# Side-chain swaps in a nanobody against a Planosporangium anti-sigma factor antagonist

The surface covered by the binder spanned two helices of the target, a Planosporangium anti-sigma factor antagonist, along with the neighboring strands and loops. The binder was a 120-residue nanobody, numbered here sequentially along its chain.

Target sequence: MTMQRIQLFVPEFVPEPLAIDTASDLAGTIRVRVSGEVDLATIDPLVEALAAAVAQRPDLVEVDLADVPFMDSTGVNALVRAHHAAARAGCRLRVVRPHRLVYQVLRTCGLLATLGL

Starting nanobody: QVQLQESGGGLVQPGGSLRLSCAASGSISNILTMGWYRQAPGKQREQVATISRYGTIYYADSVKGRFTISRDNAKNTVYLQMNSLKPEDTAVYYCNARILVSLFSVEDSWGQGTQVTVSS

Predicted starting complex, target first:
């Protein structure tokens, strides 16, 4: 009888990716609507969507957080970096409709004015 | 690295149409946007139309309603359908790709340019 390796039960956990909906309007605004929790495991789609929006050089990038119930420091850092990238590209970036808890995190970090809140 | 191969320019009468093509090859998975810029003699290069990887489209005001950008994902190719062409559209048209190289750092890749001439 061949001795097999002991396998420990380790449940596979793959967090739901963020849902990203991007649209432009007639006024030259690109809106990036984010749905889901923002943390290190889910951040890549948000970074890519914000970078793509800035790369199109609109007058304004609006980041809609109405369906984001949670954002950690990874998400806050991405927003700050996106703001600076937008400024370098000659466009503005602002956050709209943050959930109450996300708003408080942004306020505590001193970022309300920076992100147009 | 991303390489861009343009085609479809030429000479056309006012009111005519042309279709530009730009095929991307190489490290294409990091392309954020593709599109077209143009430069007339003595003028700065200007954005004409772009499409993002998420399908968001921009048009310059001077071309809205006359030009259409589209993408064939299977061929990694963008097209610019240019209708109702005017002498003012005469320029060298450049394909552009913006590539994500690190967190919020992008680089441009440019085609060699294709001449579009609209004259009677």
């Amino acid at each position: 009888m061949t001795m097999q390796r002991i396998q420990l039960f380790v449940p596979e956990f793959v967090p739901e990716p963020l849902a990203i909906d991007t649209a432009s309007d007639l006024a030259g605004t690109i809106r990036v609507r984010v749905s889901g929790e923002v943390d290190l495991a889910t951040i890549d789609p948000l970074v890519e969507a914000l970078a793509a929006a800035v790369a199109q050089r609109p007058d304004l990038v609006e980041v809609d957080l109405a369906d984001v119930p949670f954002m950690d420091s990874t998400g806050v850092n991405a927003l700050v970096r996106a703001h600076h990238a937008a400024a370098r590209a000659g466009c503005r970036l602002r956050v709209v409709r943050p959930h109450r808890l996300v708003y408080q995190v942004l306020r505590t970090c001193g970022l309300l004015a920076t992100l147009g809140l | 690295q991303v390489q861009l191969q343009e085609s479809g320019g030429g000479l056309v009468q006012p009111g005519g149409s042309l279709r530009l093509s730009c095929a991307a090859s190489g490290s294409i998975s990091n392309i954020l946007t593709m599109g077209w810029y143009r430069q007339a003699p003595g003028k700065q290069r200007e954005q004409v139309a772009t499409i993002s990887r998420y399908g968001t489209i921009y048009y310059a005001d001077s071309v809205k309603g006359r030009f259409t950008i589209s993408r064939d994902n299977a061929k990694n190719t963008v097209y610019l359908q240019m209708n109702s062409l005017k002498p003012e559209d005469t320029a060298v048209y450049y394909c552009n790709a913006r590539i994500l190289v690190s967190l919020f750092s992008v680089e441009d890749s440019w085609g060699q340019g294709t001449q579009v001439t609209v004259s009677s």

All structures and binding outcomes came from prediction, and none was measured. Each variant was built on the best design so far, called the parent, and compared with it. Swaps always refer to binder residues.

## 1. L103→R and F104→Y

After L103→R and F104→Y in CDR3, the binder showed a predicted loss in affinity relative to the starting design. Neither could be placed on the target with confidence, so the comparison was uncertain and no contacts could explain it. Both swaps were dropped.

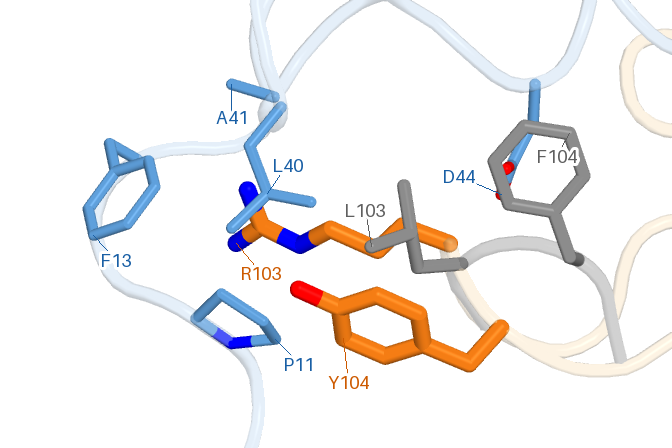
L103→R and F104→Y near target L40, A41 and D44, with the old binder laid onto the new pose (old side chains gray, new ones orange, target residues blue). Here and below, any dashes link polar atoms that lie close in one sampled model; the description keeps to bonds found in a majority of the models.

## 2. L103→Y

For the L103→Y variant, we expected much stronger binding than the parent's. A well-defined pose appeared, with the tyrosine lying against V47 on a target helix. Its broad ring may have offered that nonpolar side chain a better surface than leucine had. This variant became the parent.

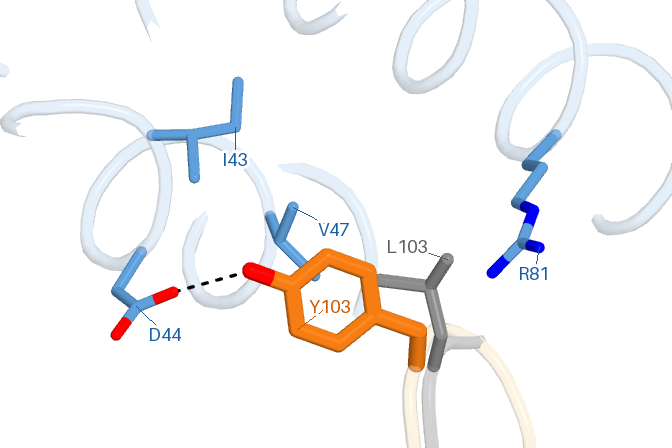
L103→Y with target I43, D44, V47 and R81.

## 3. T56→H and F104→I

The predicted effect of T56→H in CDR2 and F104→I in CDR3 was strongly detrimental. The pose became unreliable. In the parent, T56 had rested against target T22, S24, I30 and Q56, hydrogen-bonding to Q56 through its backbone. F104 had sat between the helices, among target V47, L50, A51, A78, R81, A82 and A85.

Histidine may have crowded the first site, or isoleucine may have filled the second poorly. The two possibilities could not be separated, and neither swap was kept.

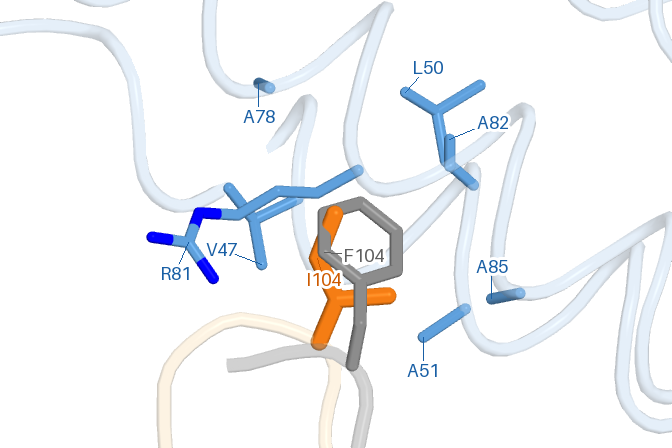
F104→I with target V47, L50, A51, A78, R81, A82 and A85.

## 4. L32→A

Predicted affinity fell sharply after L32→A in CDR1. Leucine had covered target A51 and A52, and without it the binder had no dependable pose. Alanines project very little from a helix, so the binder probably had to supply the reach, which a lone methyl group could not do. L32 stayed.

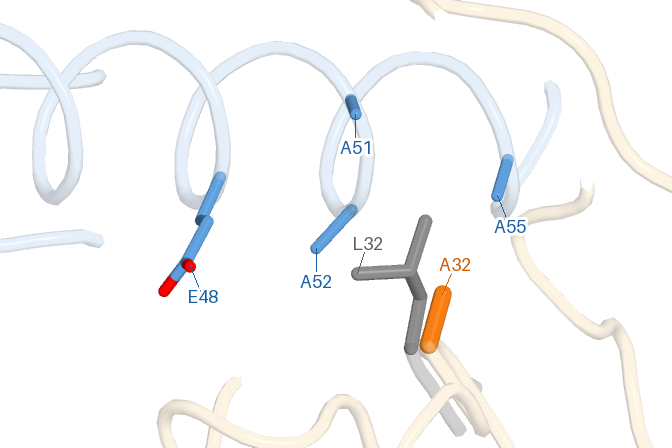
L32→A with target E48, A51, A52 and A55.

## 5. R98→S

The R98→S variant, altered in CDR3, was predicted to bind more strongly than the parent. Arginine had leaned on target A55 and R57 and hydrogen-bonded to the A55 backbone, but it had also put its positive charge next to that of R57. Serine only grazed A55, and the contacts of binder T33 with A55 and F104 with A85 lapsed.

Separating the two arginines plausibly outweighed these losses. S98 was carried forward.

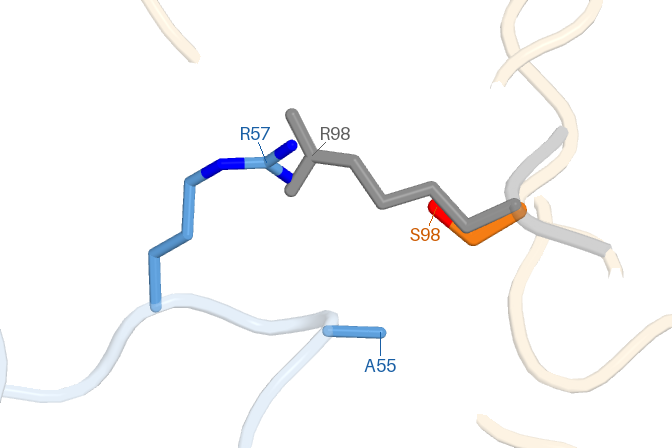
R98→S with target A55 and R57.

## 6. T33→V and I57→A

With T33→V in CDR1 and I57→A in CDR2, the binder showed a predicted gain in affinity. Threonine had packed against target Q56, whereas valine covered A52 and A55 too. Replacing a hydroxyl with a methyl would suit that alanine-rich surface. I57 had only brushed target S24 and Q56, while A57 formed a backbone hydrogen bond to S24.

Nearby, binder T56 gained a hydrogen bond to the target T22 backbone and contact with A23, but left I30. Binder Y58 reached target G28, and T50 lost its backbone hydrogen bond to Q56. Neither swap could be credited alone, and both entered the parent.

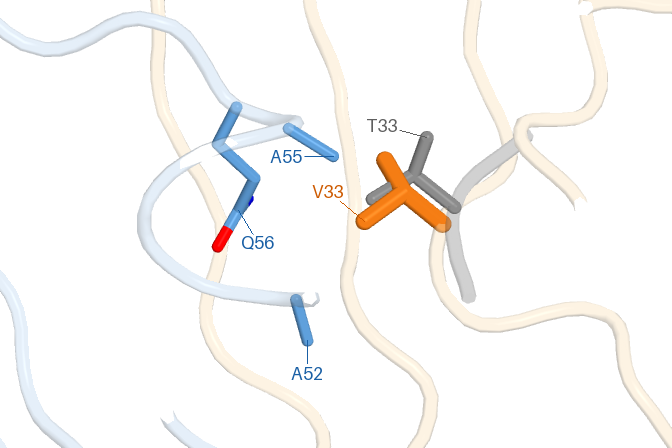
T33→V with target A52, A55 and Q56.

## 7. L100→M

For L100→M in CDR3, we expected binding on par with the parent's. Leucine had made glancing contact with target E48 and A51, and the more flexible methionine settled against E48. Closer packing on a charged residue apparently added little by itself, and the swap was set aside.

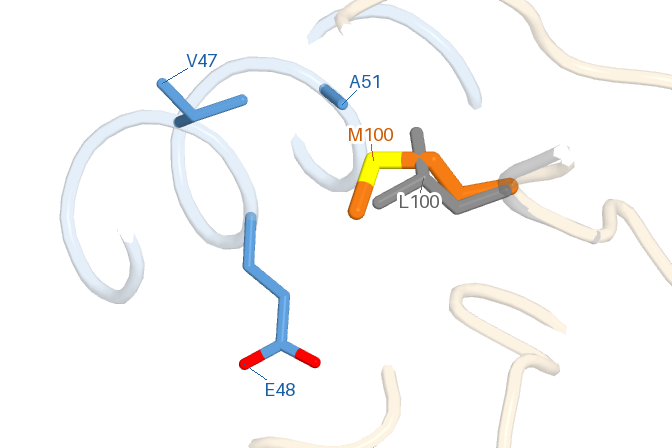
L100→M with target V47, E48 and A51.

## 8. Y54→S

The computed effect of Y54→S in CDR2 was neutral. Tyrosine had lain across target E48, A49 and A52 and hydrogen-bonded to the A49 backbone. Serine made no lasting contact, and binder T56 lost its packing on target S24. The contacts did not explain why so much was dispensable. The parent kept Y54.

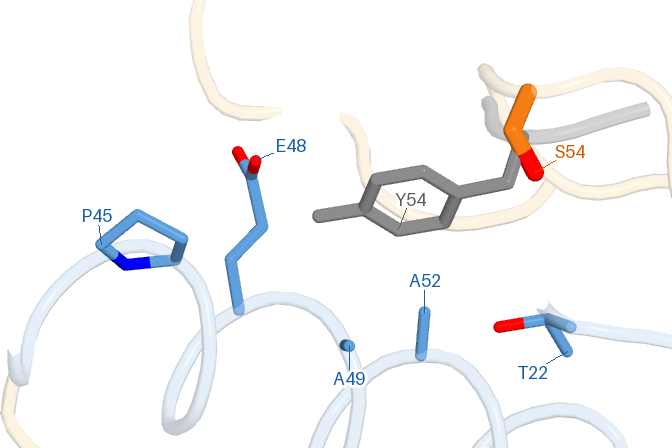
Y54→S with target T22, P45, E48, A49 and A52.

## 9. V106→T

Predicted affinity was essentially unchanged after V106→T in CDR3. Valine had only skimmed target A51, and the similarly shaped threonine made no persistent contact, while binder F104 regained target A85. The position seemed too peripheral for an added hydroxyl to matter. V106 remained.

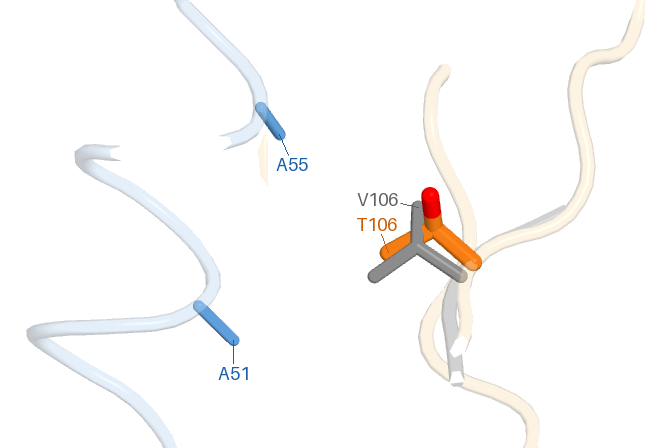
V106→T with target A51 and A55.

## 10. S98→V

The S98→V variant was predicted to bind about as strongly as the parent. Valine packed against target A55 more fully than serine had, to no evident benefit. This fitted the idea that removing arginine had mattered more than what replaced it. Serine was retained.

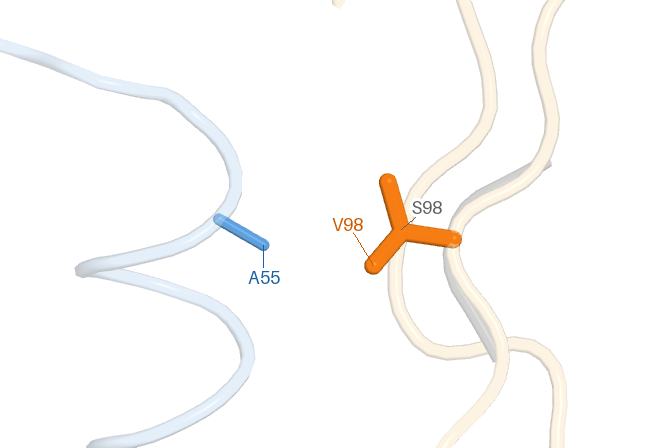
S98→V with target A55.

## 11. S52→R and Y103→I

After S52→R in CDR2 and Y103→I in CDR3, the binder showed a large predicted loss in affinity. It could no longer be positioned reliably. S52 had sat lightly against target A52 and Q56, perhaps with no room for arginine. Y103 had packed on target V47 and R81, and isoleucine resembled the leucine of the poorly placed starting design. Either swap could have been responsible, and both were discarded.

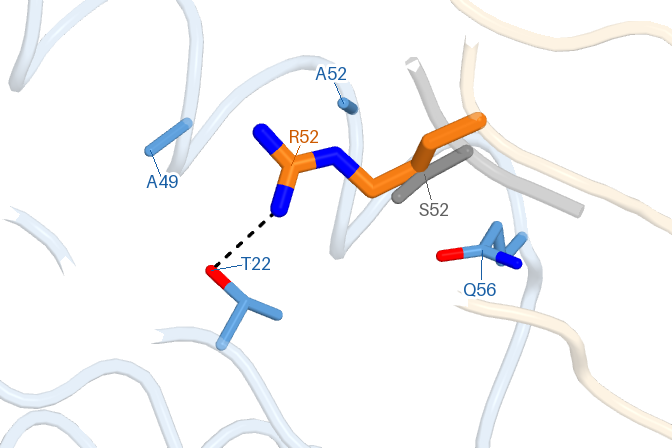
S52→R with target T22, A49, A52 and Q56.

## 12. Y103→R and F104→W

For Y103→R with F104→W, we expected binding comparable to the parent's. Arginine kept the packing on target V47, gave up that on R81 and formed a salt bridge with D44. Tryptophan retained target V47, A78 and R81 but missed L50, A51 and A82, suggesting that its larger ring sat less deeply than phenylalanine's. Binder L100 also moved against target E48. The parent stood.

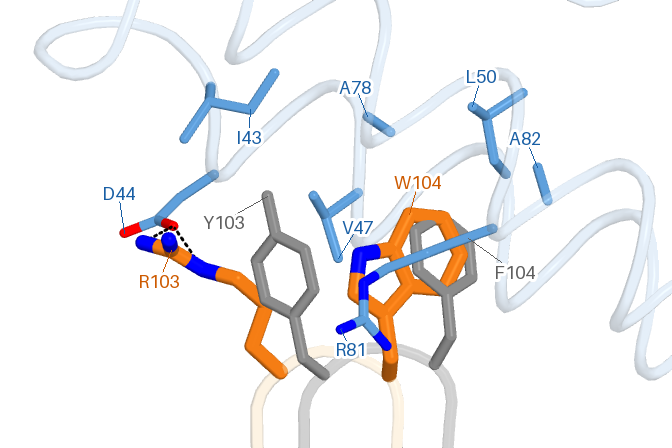
Y103→R and F104→W with target D44, V47, L50, A78, R81 and A82.

## 13. T50→S

The modelled effect of T50→S in CDR2 was neutral. Both side chains hydrogen-bonded to target Q56, so the shared hydroxyl appeared to do the work, with little help from threonine's methyl. T50 was left in place.

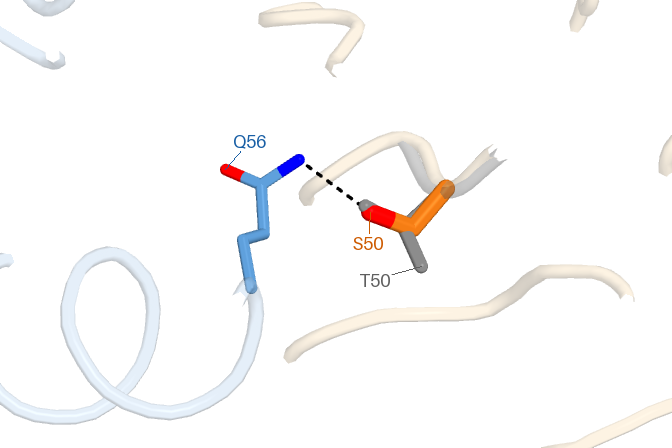
T50→S with target Q56.

## 14. Y103→R

Predicted affinity held level after Y103→R alone. Where tyrosine had packed on target V47 and R81, arginine packed on V47, formed a salt bridge with D44 and hydrogen-bonded to R81 through its backbone. Its long stem and charged tip apparently compensated for the ring. The result also implied that W104 had been roughly neutral in variant 12. Y103 stayed.

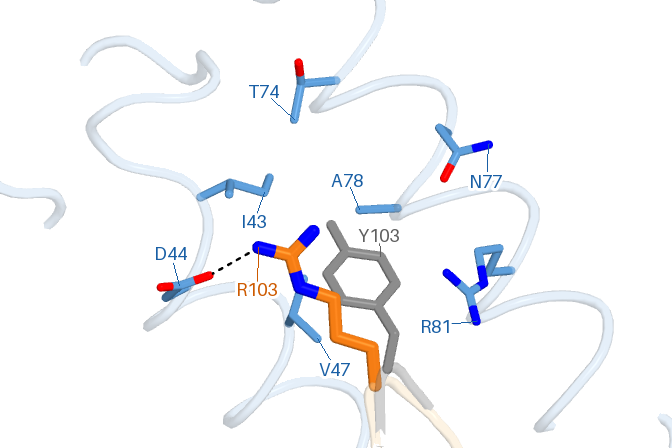
Y103→R with target D44, V47, N77 and R81.

## 15. L100→M and S102→G

The variant combining L100→M and S102→G in CDR3 was predicted to bind more strongly than the parent. Methionine again turned a light touch on target E48 and A51 into packing on E48. Neither serine nor glycine at 102 contacted the target consistently. Elsewhere, target R57 gained a hydrogen bond from binder framework Y37 and a salt bridge with CDR3 D108.

Since L100→M alone had been neutral, the gain pointed to glycine or to the combination. Glycine's backbone freedom may have let the loop settle more comfortably. Both swaps were carried forward.

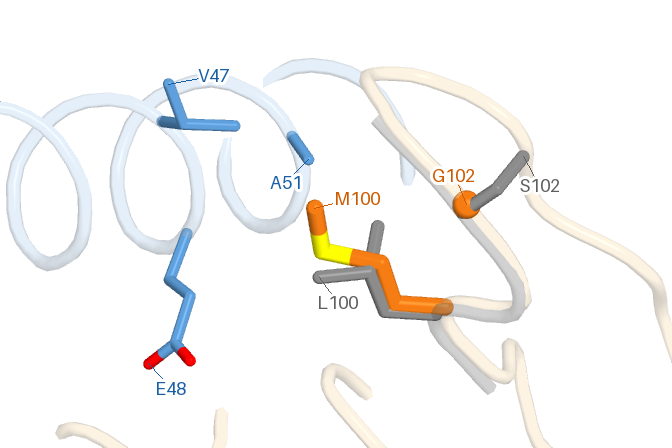
L100→M and S102→G with target V47, E48 and A51.

## 16. R53→N and S98→K

After R53→N in CDR2 and S98→K in CDR3, the binder showed predicted parity with the parent. R53 had grazed target E48, and asparagine grazed both E48 and A52. Lysine packed more closely on target A55 than serine had, while the Y37 and D108 links to R57 disappeared. Binder Y54 shifted from target A52 to I20 and T22, and T56 gained a hydrogen bond to T22.

Lysine's tolerance here suggested that arginine's earlier cost involved shape as well as charge, though the second swap clouded that reading. Neither was kept.

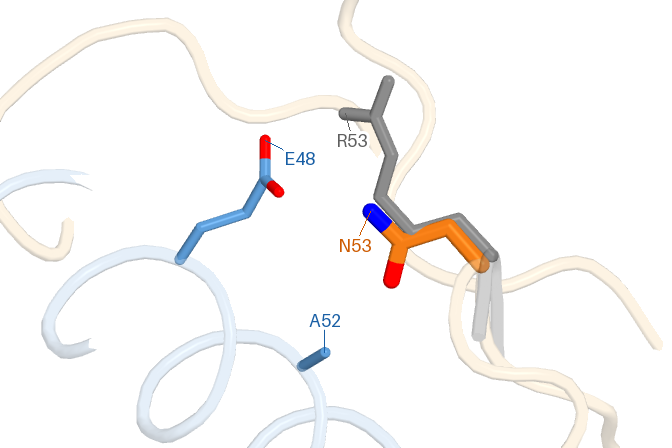
R53→N with target E48 and A52.

## 17. S98→N

For S98→N, we expected binding on par with the parent's. Asparagine firmed up serine's slight contact with target A55, and the Y37 and D108 links to R57 were again lost. Binder Y54 gained a hydrogen bond to the target A49 backbone, and Y58 packed on Q56. Either these changes balanced or the R57 links mattered little. S98 remained.

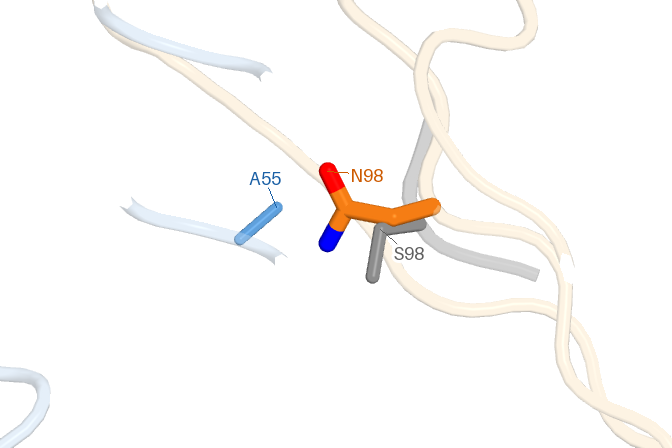
S98→N with target A55.

## 18. T56→S and F104→N

The predicted effect of T56→S with F104→N was severely detrimental. Serine kept threonine's packing on target T22 and backbone hydrogen bond to Q56, but lost A23 and the hydrogen bond to the T22 backbone. Asparagine touched only target R81, abandoning phenylalanine's contacts with V47, L50, A51, A78 and A82. Binder Y103 also lost a hydrogen bond to target N77.

A small polar amide in a nonpolar pocket seemed the likelier cause, although it was not tested alone. Both swaps were rejected.

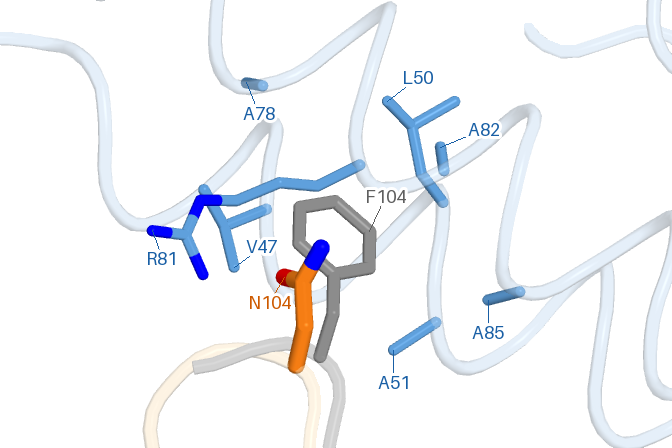
F104→N with target V47, L50, A51, A78, R81, A82 and A85.

## 19. V33→L

Predicted affinity was greatly reduced after V33→L in CDR1. Leucine contacted the same target residues as valine: A52, A55 and Q56. Binder L32 gained packing on target E48 and R53 a salt bridge with it, while Y54 left A52 and D108 lost its salt bridge with R57.

These exchanges did not clearly account for so large a drop. Since the compact threonine and valine had both been accommodated, the longer leucine may have nudged the binder out of register. V33 stayed.

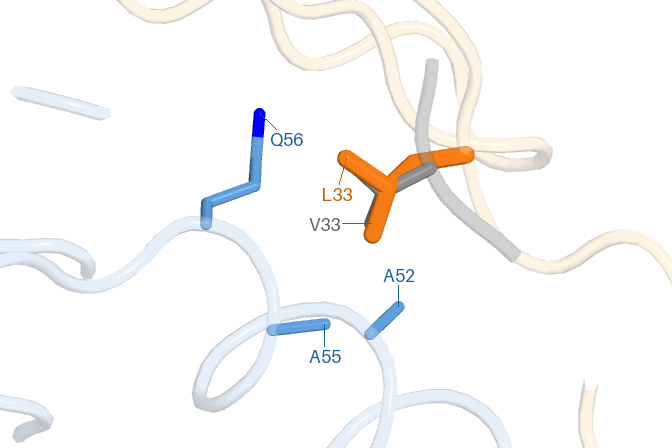
V33→L with target A52, A55 and Q56.

## The best design

Variant 15 was the best overall, carrying T33→V, I57→A, R98→S, L100→M, S102→G and L103→Y. It had a confidently modelled interface and was predicted to bind far more strongly than the starting design.

Final nanobody: QVQLQESGGGLVQPGGSLRLSCAASGSISNILVMGWYRQAPGKQREQVATISRYGTAYYADSVKGRFTISRDNAKNTVYLQMNSLKPEDTAVYYCNASIMVGYFSVEDSWGQGTQVTVSS

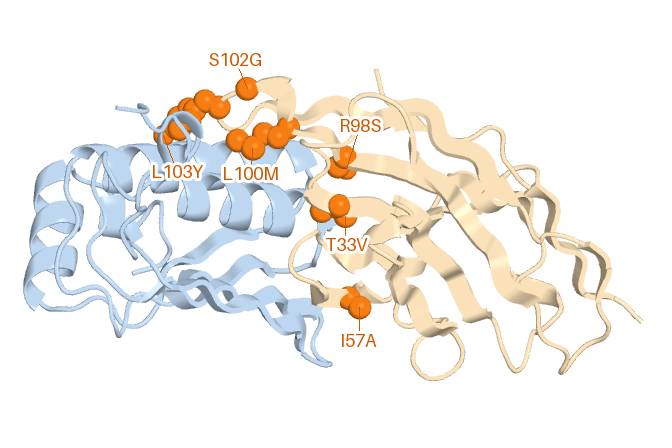
The whole final complex, with the target pale blue, the binder pale orange and side chains that differ from the start as orange spheres.

## What this target wants from a binder

The predictions favored nonpolar coverage of the helices. At binder position 104, that meant an aromatic ring in the pocket formed by target V47, L50, A51, A78, R81 and A82. Phenylalanine fitted, and tryptophan was tolerated alongside R103. Position 103 did best with tyrosine or arginine lying over target V47. The alanine patch of target A51, A52 and A55 called for leucine's reach at binder 32 and a compact side chain such as valine at 33.

Hydrogen bonds lined the adjoining surface, where the favored design paired a hydroxyl at binder 50 with target Q56, T56 with target T22 and Q56, and the A57 backbone with target S24. Framework Q47 and K64 bonded to the backbones of target Q56 and L26. Glycine at 102 helped in company with M100, while positions 54 and 106 accepted small polar replacements.

The predictions argued against alanine at 32, leucine at 33, leucine at 103 and arginine at 98 beside target R57. Isoleucine or asparagine at 104, histidine or serine at 56, arginine at 52 and isoleucine at 103 were also suspect, though each was tested only as part of a pair.